Mutating a nanobody against a Streptomyces STAS domain-containing protein

The target, a STAS domain-containing protein from Streptomyces: MITMDVQCSGGSVLAKVSGNLDDEAGAALQRALEGVTGFERDLMVDLHGMVSMDADGLLHLLDLHRRAEGLGLRVLAIGWQPQPQRLMAEVAGIPGPGSAVGERYALAGFRRLIEERAQRARDRADFAAGWLPRA

The starting nanobody, numbered sequentially along its chain: QVQLVESGGGLVQAGGSLRLSCAASGSIFGIYIMGWYRQAPGKQRELVATIVSSGYTEYADSVKGRFTISRDNAKNTVYLQMNSLKPEDTAVYYCRHIIILPDGYYSYWGQGTQVTVSS

Predicted complex (target, then binder):
């Protein structure tokens, strides 16, 4: 179960996220973007209260980031908790105990890491299949 | 395009065990998360277990210690070992793959397999 409090202040949209980020979170996260007029510069996401995240929650968070960037917002996430960062590190293939993926890479860096890893996997698959692109 | 085929469901007595399999067909590449979900009659579908391509696993509290998710990378198959089954575990179980590609995320679901636990 997730709760979210959204405020607009100056050129920023401020979203405070609490609880467990799961498959029910999609609508709540998208409400952070409903009031965007195009004059905002930043979306700040406060994650201090987001103590857990499952696979569906991660996808919703990445989708929020992608949509916010499409609206011209710079996304800043703060207050990363241990378990969400562990899941992110495992998905990105970053080794080591206590990885601080969210703090070290932010959402933009994390997306870049997983996209690069996905591209390498696709290139390897295309090589195995005789280098023909898939339709 | 990925197609998922579940197997291993059936009728079992309380306290018994079942092993579900989910075989993926088609070309699979990218970063992926595999999972098992279940839906009992009249209830919302719920997450049971996930495994990331790295081998990292997470479980719902209701099944922790009784169910084990695992993967055979060579066969593109994910398994759910269900031990100490209870009538409350009765549901249709669905396999899901989440595949991350450079251009987006894709989610694929199996057709489901019935698990019925009799008291």

Every structure and binding effect described here is computed, not measured.

1. The nanobody's Ile33 in CDR1 rests on target Ala55 and Val91, and Ile100 in CDR3 on target Ile114. Can I33R+I100L be regarded as beneficial? No, it is predicted to be very detrimental, leaving no reliable pose. A charged arginine probably suits that nonpolar patch poorly, though the leucine may contribute.

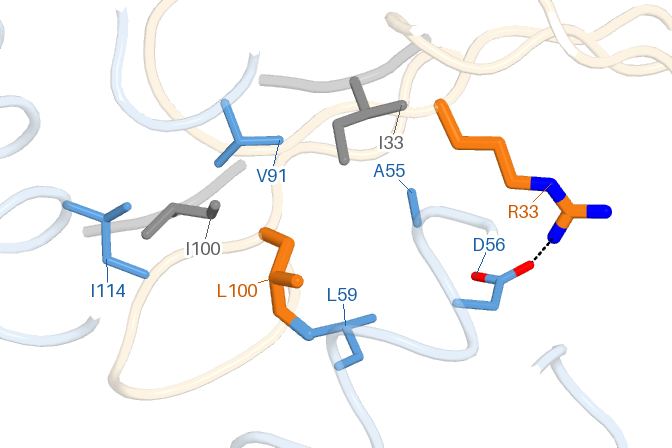
I33R+I100L near target Ala55, Val91 and Ile114, with old side chains gray, new ones orange and target residues blue. Each close-up shows one of several predicted models, with close polar atoms joined by dashes; a bond that most other predictions lack is treated as absent in the text.

2. Glu58 in CDR2 hydrogen-bonds to target Gln83, while framework Arg96 forms a salt bridge with target Asp56. Should we expect E58S+R96G to change binding? Yes, much for the worse: the model cannot place the nanobody with confidence. Both replacements are presumably too short to reach those partners.

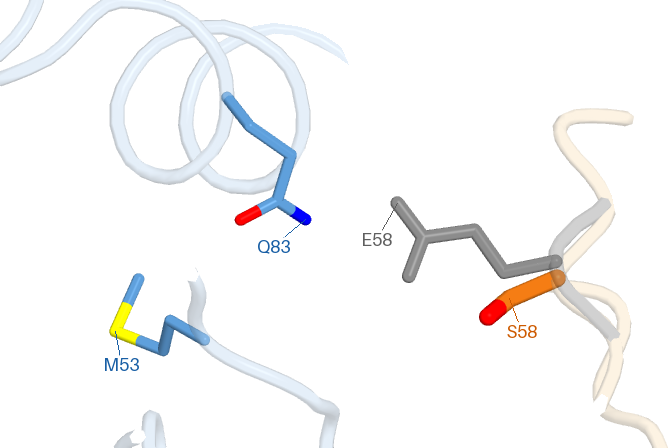
E58S laid onto the earlier pose, beside target Met53 and Gln83.

3. Tyr56 in CDR2 lies against target Arg86, Leu87 and Glu90. How does the Y56H variant bind compared with the baseline, still the starting design? Far more weakly, by prediction, with no settled pose. This mutation acts alone, so the position matters; histidine's smaller, more polar ring probably covers this helix less well.

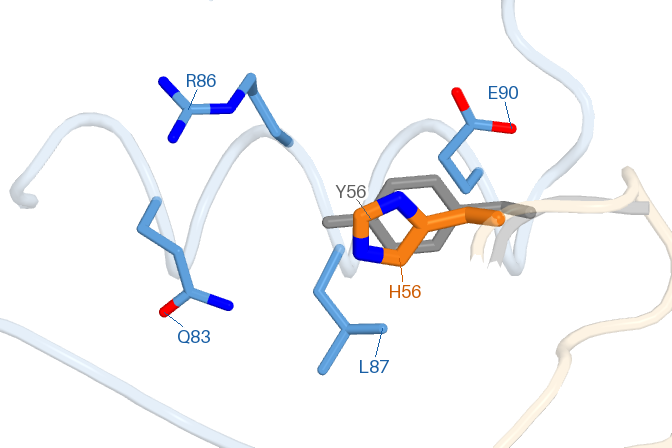
Y56H among target Gln83, Arg86, Leu87 and Glu90.

4. The nanobody's Arg96 pairs with target Asp56, Ile100 touches target Ile114, and Tyr105 in CDR3 leans on target Leu59 and Leu62. Is R96K+I100M+Y105F predicted to be an improvement? No, it is a large setback, with no dependable pose. Each swap preserves charge or bulk, so finer geometry may matter, but none can be singled out.

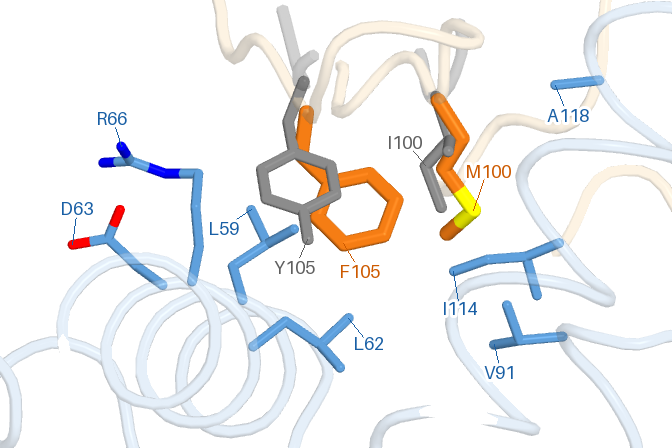
Y105F+I100M near target Leu59, Leu62, Val91 and Ile114.

5. Val52 in CDR2 sits against target Glu90 and Val91, and Leu101 in CDR3 grazes target Ala118. True or false: V52Y+L101M binds less tightly than the baseline? True, as modelled. Tyr52 meets target Leu87 and Val91, while Met101 finds no lasting partner. The nanobody shifts, gaining contacts with target Glu115 and Arg66 but pulling its Ile31 off target Ile114 and Arg117. The bulky ring may force that move.

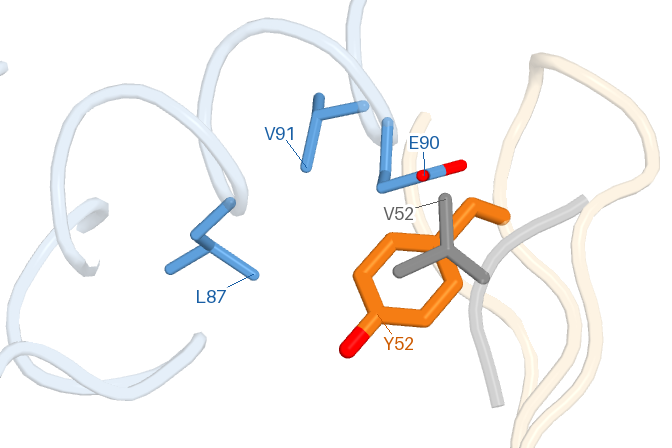
V52Y beside target Leu87, Glu90 and Val91.

6. Ser54 in CDR2 hydrogen-bonds to target Glu90, and Ile98 in CDR3 contacts target Leu59. Can S54I+I98V be considered helpful? No, the prediction is strongly unfavorable, and no clear pose emerges. Isoleucine lacks the hydroxyl for that bond and valine shortens the reach toward the leucine, so either could be responsible.

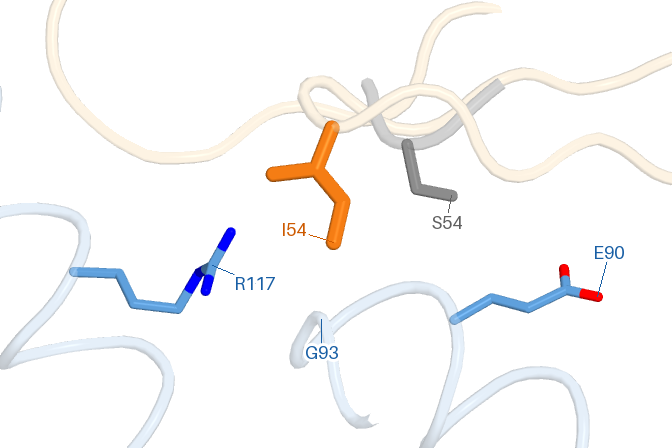
S54I near target Glu90, Gly93 and Arg117.

7. Ile28 in CDR1 has no regular target partner, whereas the nanobody's Val52 and Ser54 both meet target Glu90, with Val52 also on Val91. Should I28T+V52T+S54N leave binding intact? No, predicted binding is much worse, and the pose is unresolved. Threonine brings polarity to a nonpolar contact, and asparagine may not reproduce serine's bond.

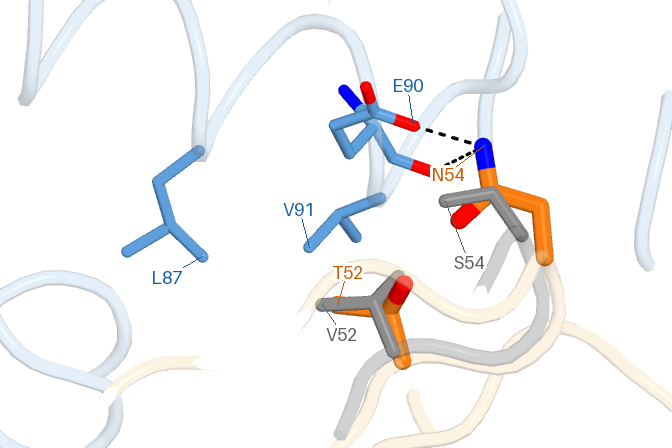
V52T+S54N facing target Leu87, Glu90 and Val91.

8. Gly30 in CDR1 skims target Ala118 and Ala121. In CDR3, Pro102 rests on target Ala118 and Gln119, and Tyr105 on target Leu59 and Leu62. How does G30A+P102K+Y105M compare with the baseline? It is expected to bind far more weakly, without a trustworthy pose. Replacing glycine and proline may reshape both loops, and losing the aromatic ring could add to the cost.

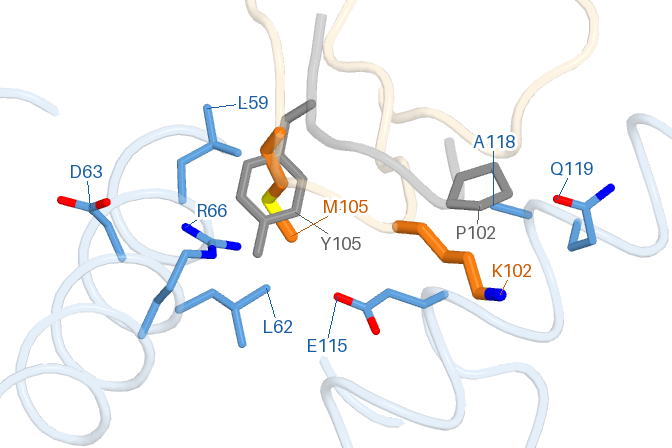
Y105M+P102K near target Leu59, Leu62, Ala118 and Gln119.

9. The nanobody's Gly30 lightly touches target Ala118 and Ala121, Ser53 in CDR2 brushes target Arg117, and Tyr56 covers target Arg86, Leu87 and Glu90. Would G30S+S53G+Y56K be an advance? No, it is a major predicted loss, with uncertain placement. Given step 3, removing the tyrosine may be explanation enough.

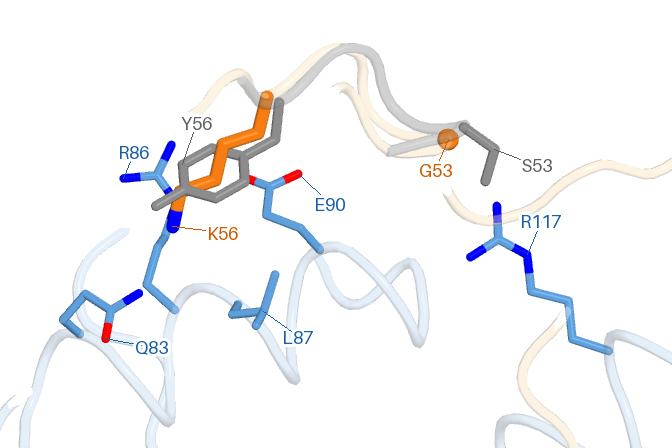
Y56K+S53G laid onto the earlier pose, near target Arg86, Leu87, Glu90 and Arg117.

10. The nanobody's Ser54 bonds to target Glu90, Ile100 meets target Ile114, and Tyr105 lies on target Leu59 and Leu62. True or false: S54N+I100V+Y105E weakens binding? True, and severely so in the model, which finds no convincing pose. Less nonpolar bulk in CDR3 is a plausible cause, although S54N also features in the loss at step 7.

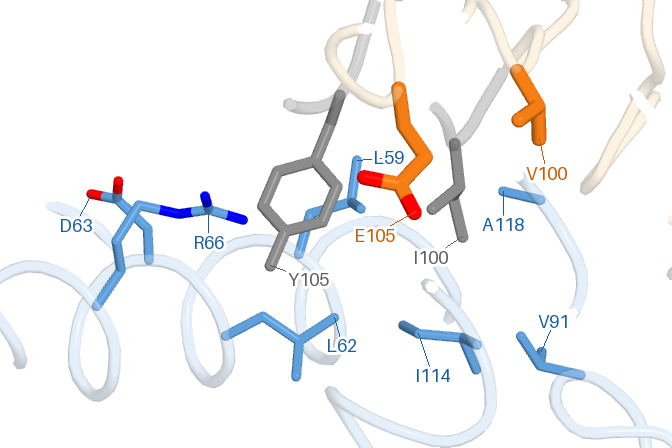
Y105E+I100V laid onto the earlier pose, near target Leu59, Leu62, Arg66 and Ile114.

11. Consider the nanobody's Tyr105 alone, on target Leu59 and Leu62. Can Y105D be regarded as beneficial? No, it is computed to be detrimental. Asp105 keeps contact with Leu59 and forms a salt bridge with target Arg66, but loses Leu62, while the nanobody's Phe29 leaves target Arg122. An exposed charge pair apparently does not repay the lost packing.

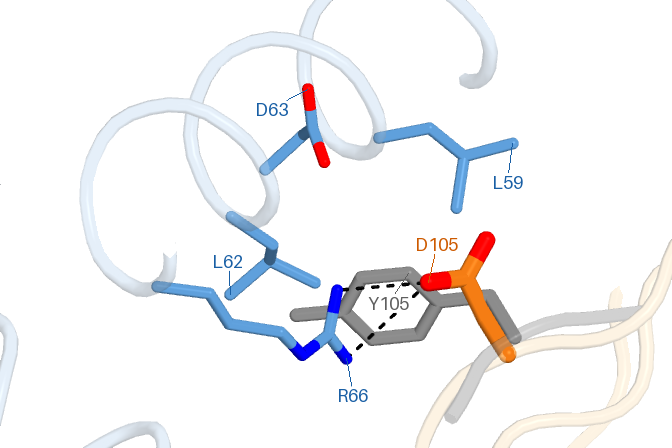
Y105D among target Leu59, Leu62, Asp63 and Arg66.

12. The nanobody's Gly30 sits at the edge of target Ala118 and Ala121, and Arg96 pairs with target Asp56. Should we expect G30L+R96E to alter binding? Yes, the prediction changes for the worse. The nanobody adopts a different pose, with Leu30 on target Ala55 and Leu59, and Glu96 paired with target Arg122. Repulsion from Asp56 may disfavor the original arrangement.

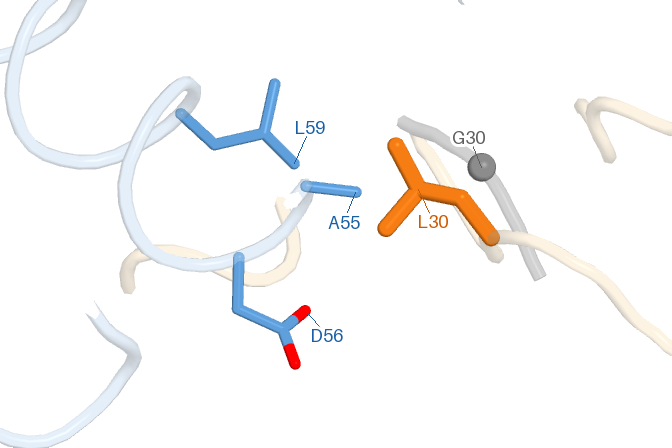
G30L near target Ala55, Asp56 and Leu59, with the old binder laid onto the new pose.

13. In CDR2, Thr57 makes no consistent target contact, and Glu58 hydrogen-bonds to target Gln83. How does T57I+E58Q bind compared with the starting design? More tightly, by prediction, and it becomes the baseline. Gln58 bonds to the backbone of target Met53, and the nanobody's Tyr56 now bonds to Gln83. Unlike glutamate, glutamine can donate a hydrogen bond, and it removes a charge near target Asp54. That may explain the gain, though Ile57, still without a partner, could act indirectly.

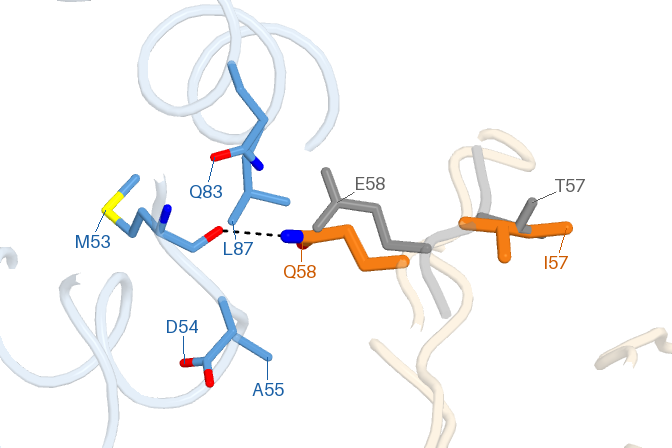
E58Q+T57I near target Met53, Asp54 and Gln83.

14. In this baseline, the nanobody's Ile100 only grazes target Val91, Ile114 and Ala118. Is I100F predicted to improve on it? Yes, and the mutation is carried forward. Phe100 nestles against target Leu58, Leu59, Val91 and Ile114. Elsewhere, the nanobody's Val52 regains contact with target Glu90, and Tyr105 hydrogen-bonds to target Asp63. The ring seems to fill a hydrophobic hollow that isoleucine leaves partly empty; the earlier leucine, methionine and valine were never tested alone.

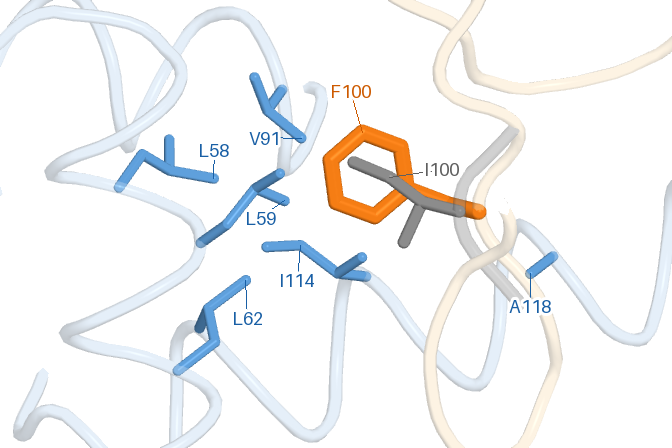
I100F amid target Leu58, Leu59, Val91 and Ile114.

15. In CDR3, Ile99 and Tyr106 have no persistent target contacts, and Asp103 just brushes target Arg66. True or false: I99L+D103G+Y106E binds less tightly than the baseline? False; it is predicted to bind more tightly and is kept. Gly103 skims target Glu115, while Leu99 and Glu106 remain without steady partners. These contacts do not explain the gain.

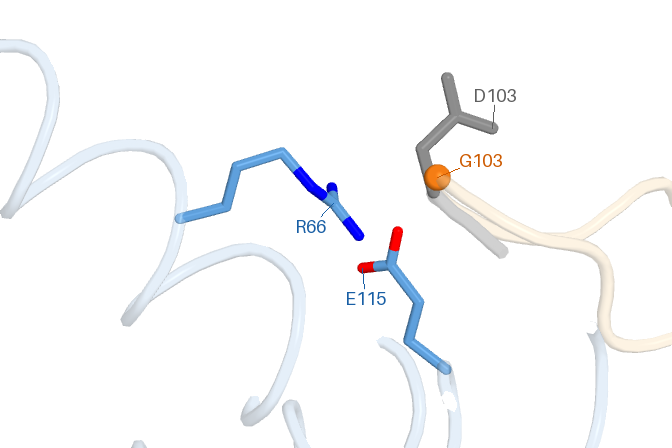
D103G near target Arg66 and Glu115.

The best design carries T57I+E58Q+I99L+I100F+D103G+Y106E and is predicted to bind far better than the start, in a well-defined pose: QVQLVESGGGLVQAGGSLRLSCAASGSIFGIYIMGWYRQAPGKQRELVATIVSSGYIQYADSVKGRFTISRDNAKNTVYLQMNSLKPEDTAVYYCRHILFLPGGYESYWGQGTQVTVSS

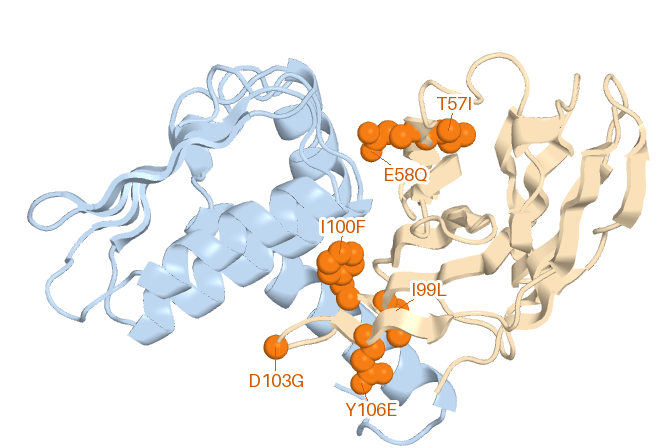
The final complex, with the target pale blue, the nanobody pale orange and side chains that differ from the start as orange spheres.

Against this target, the predictions favor hydrophobic packing bordered by well-matched polar groups. The clearest preferences, from single mutations, are phenylalanine at nanobody position 100 for target Leu58, Leu59, Val91 and Ile114, tyrosine at 56 along target Gln83 to Glu90, and tyrosine at 105 against target Leu59 and Asp63.

The favored design also keeps the nanobody's aliphatic Ile31, Ile33, Val52 and Ile98 around target Ala55, Leu59 and Val91, and its Pro102 on target Ala118 and Gln119. Its Arg96 and Tyr37 hold target Asp56, its Ser54 bonds to target Glu90, and its Gln58 reaches the target's Met53 backbone. Support for these is less direct, since they were changed only in groups or not at all.

The predictions argue against replacing either contact tyrosine, even to gain a salt bridge. More tentatively, they discourage charge at nanobody position 33, bulk at 52, and giving up Ser54 or Arg96.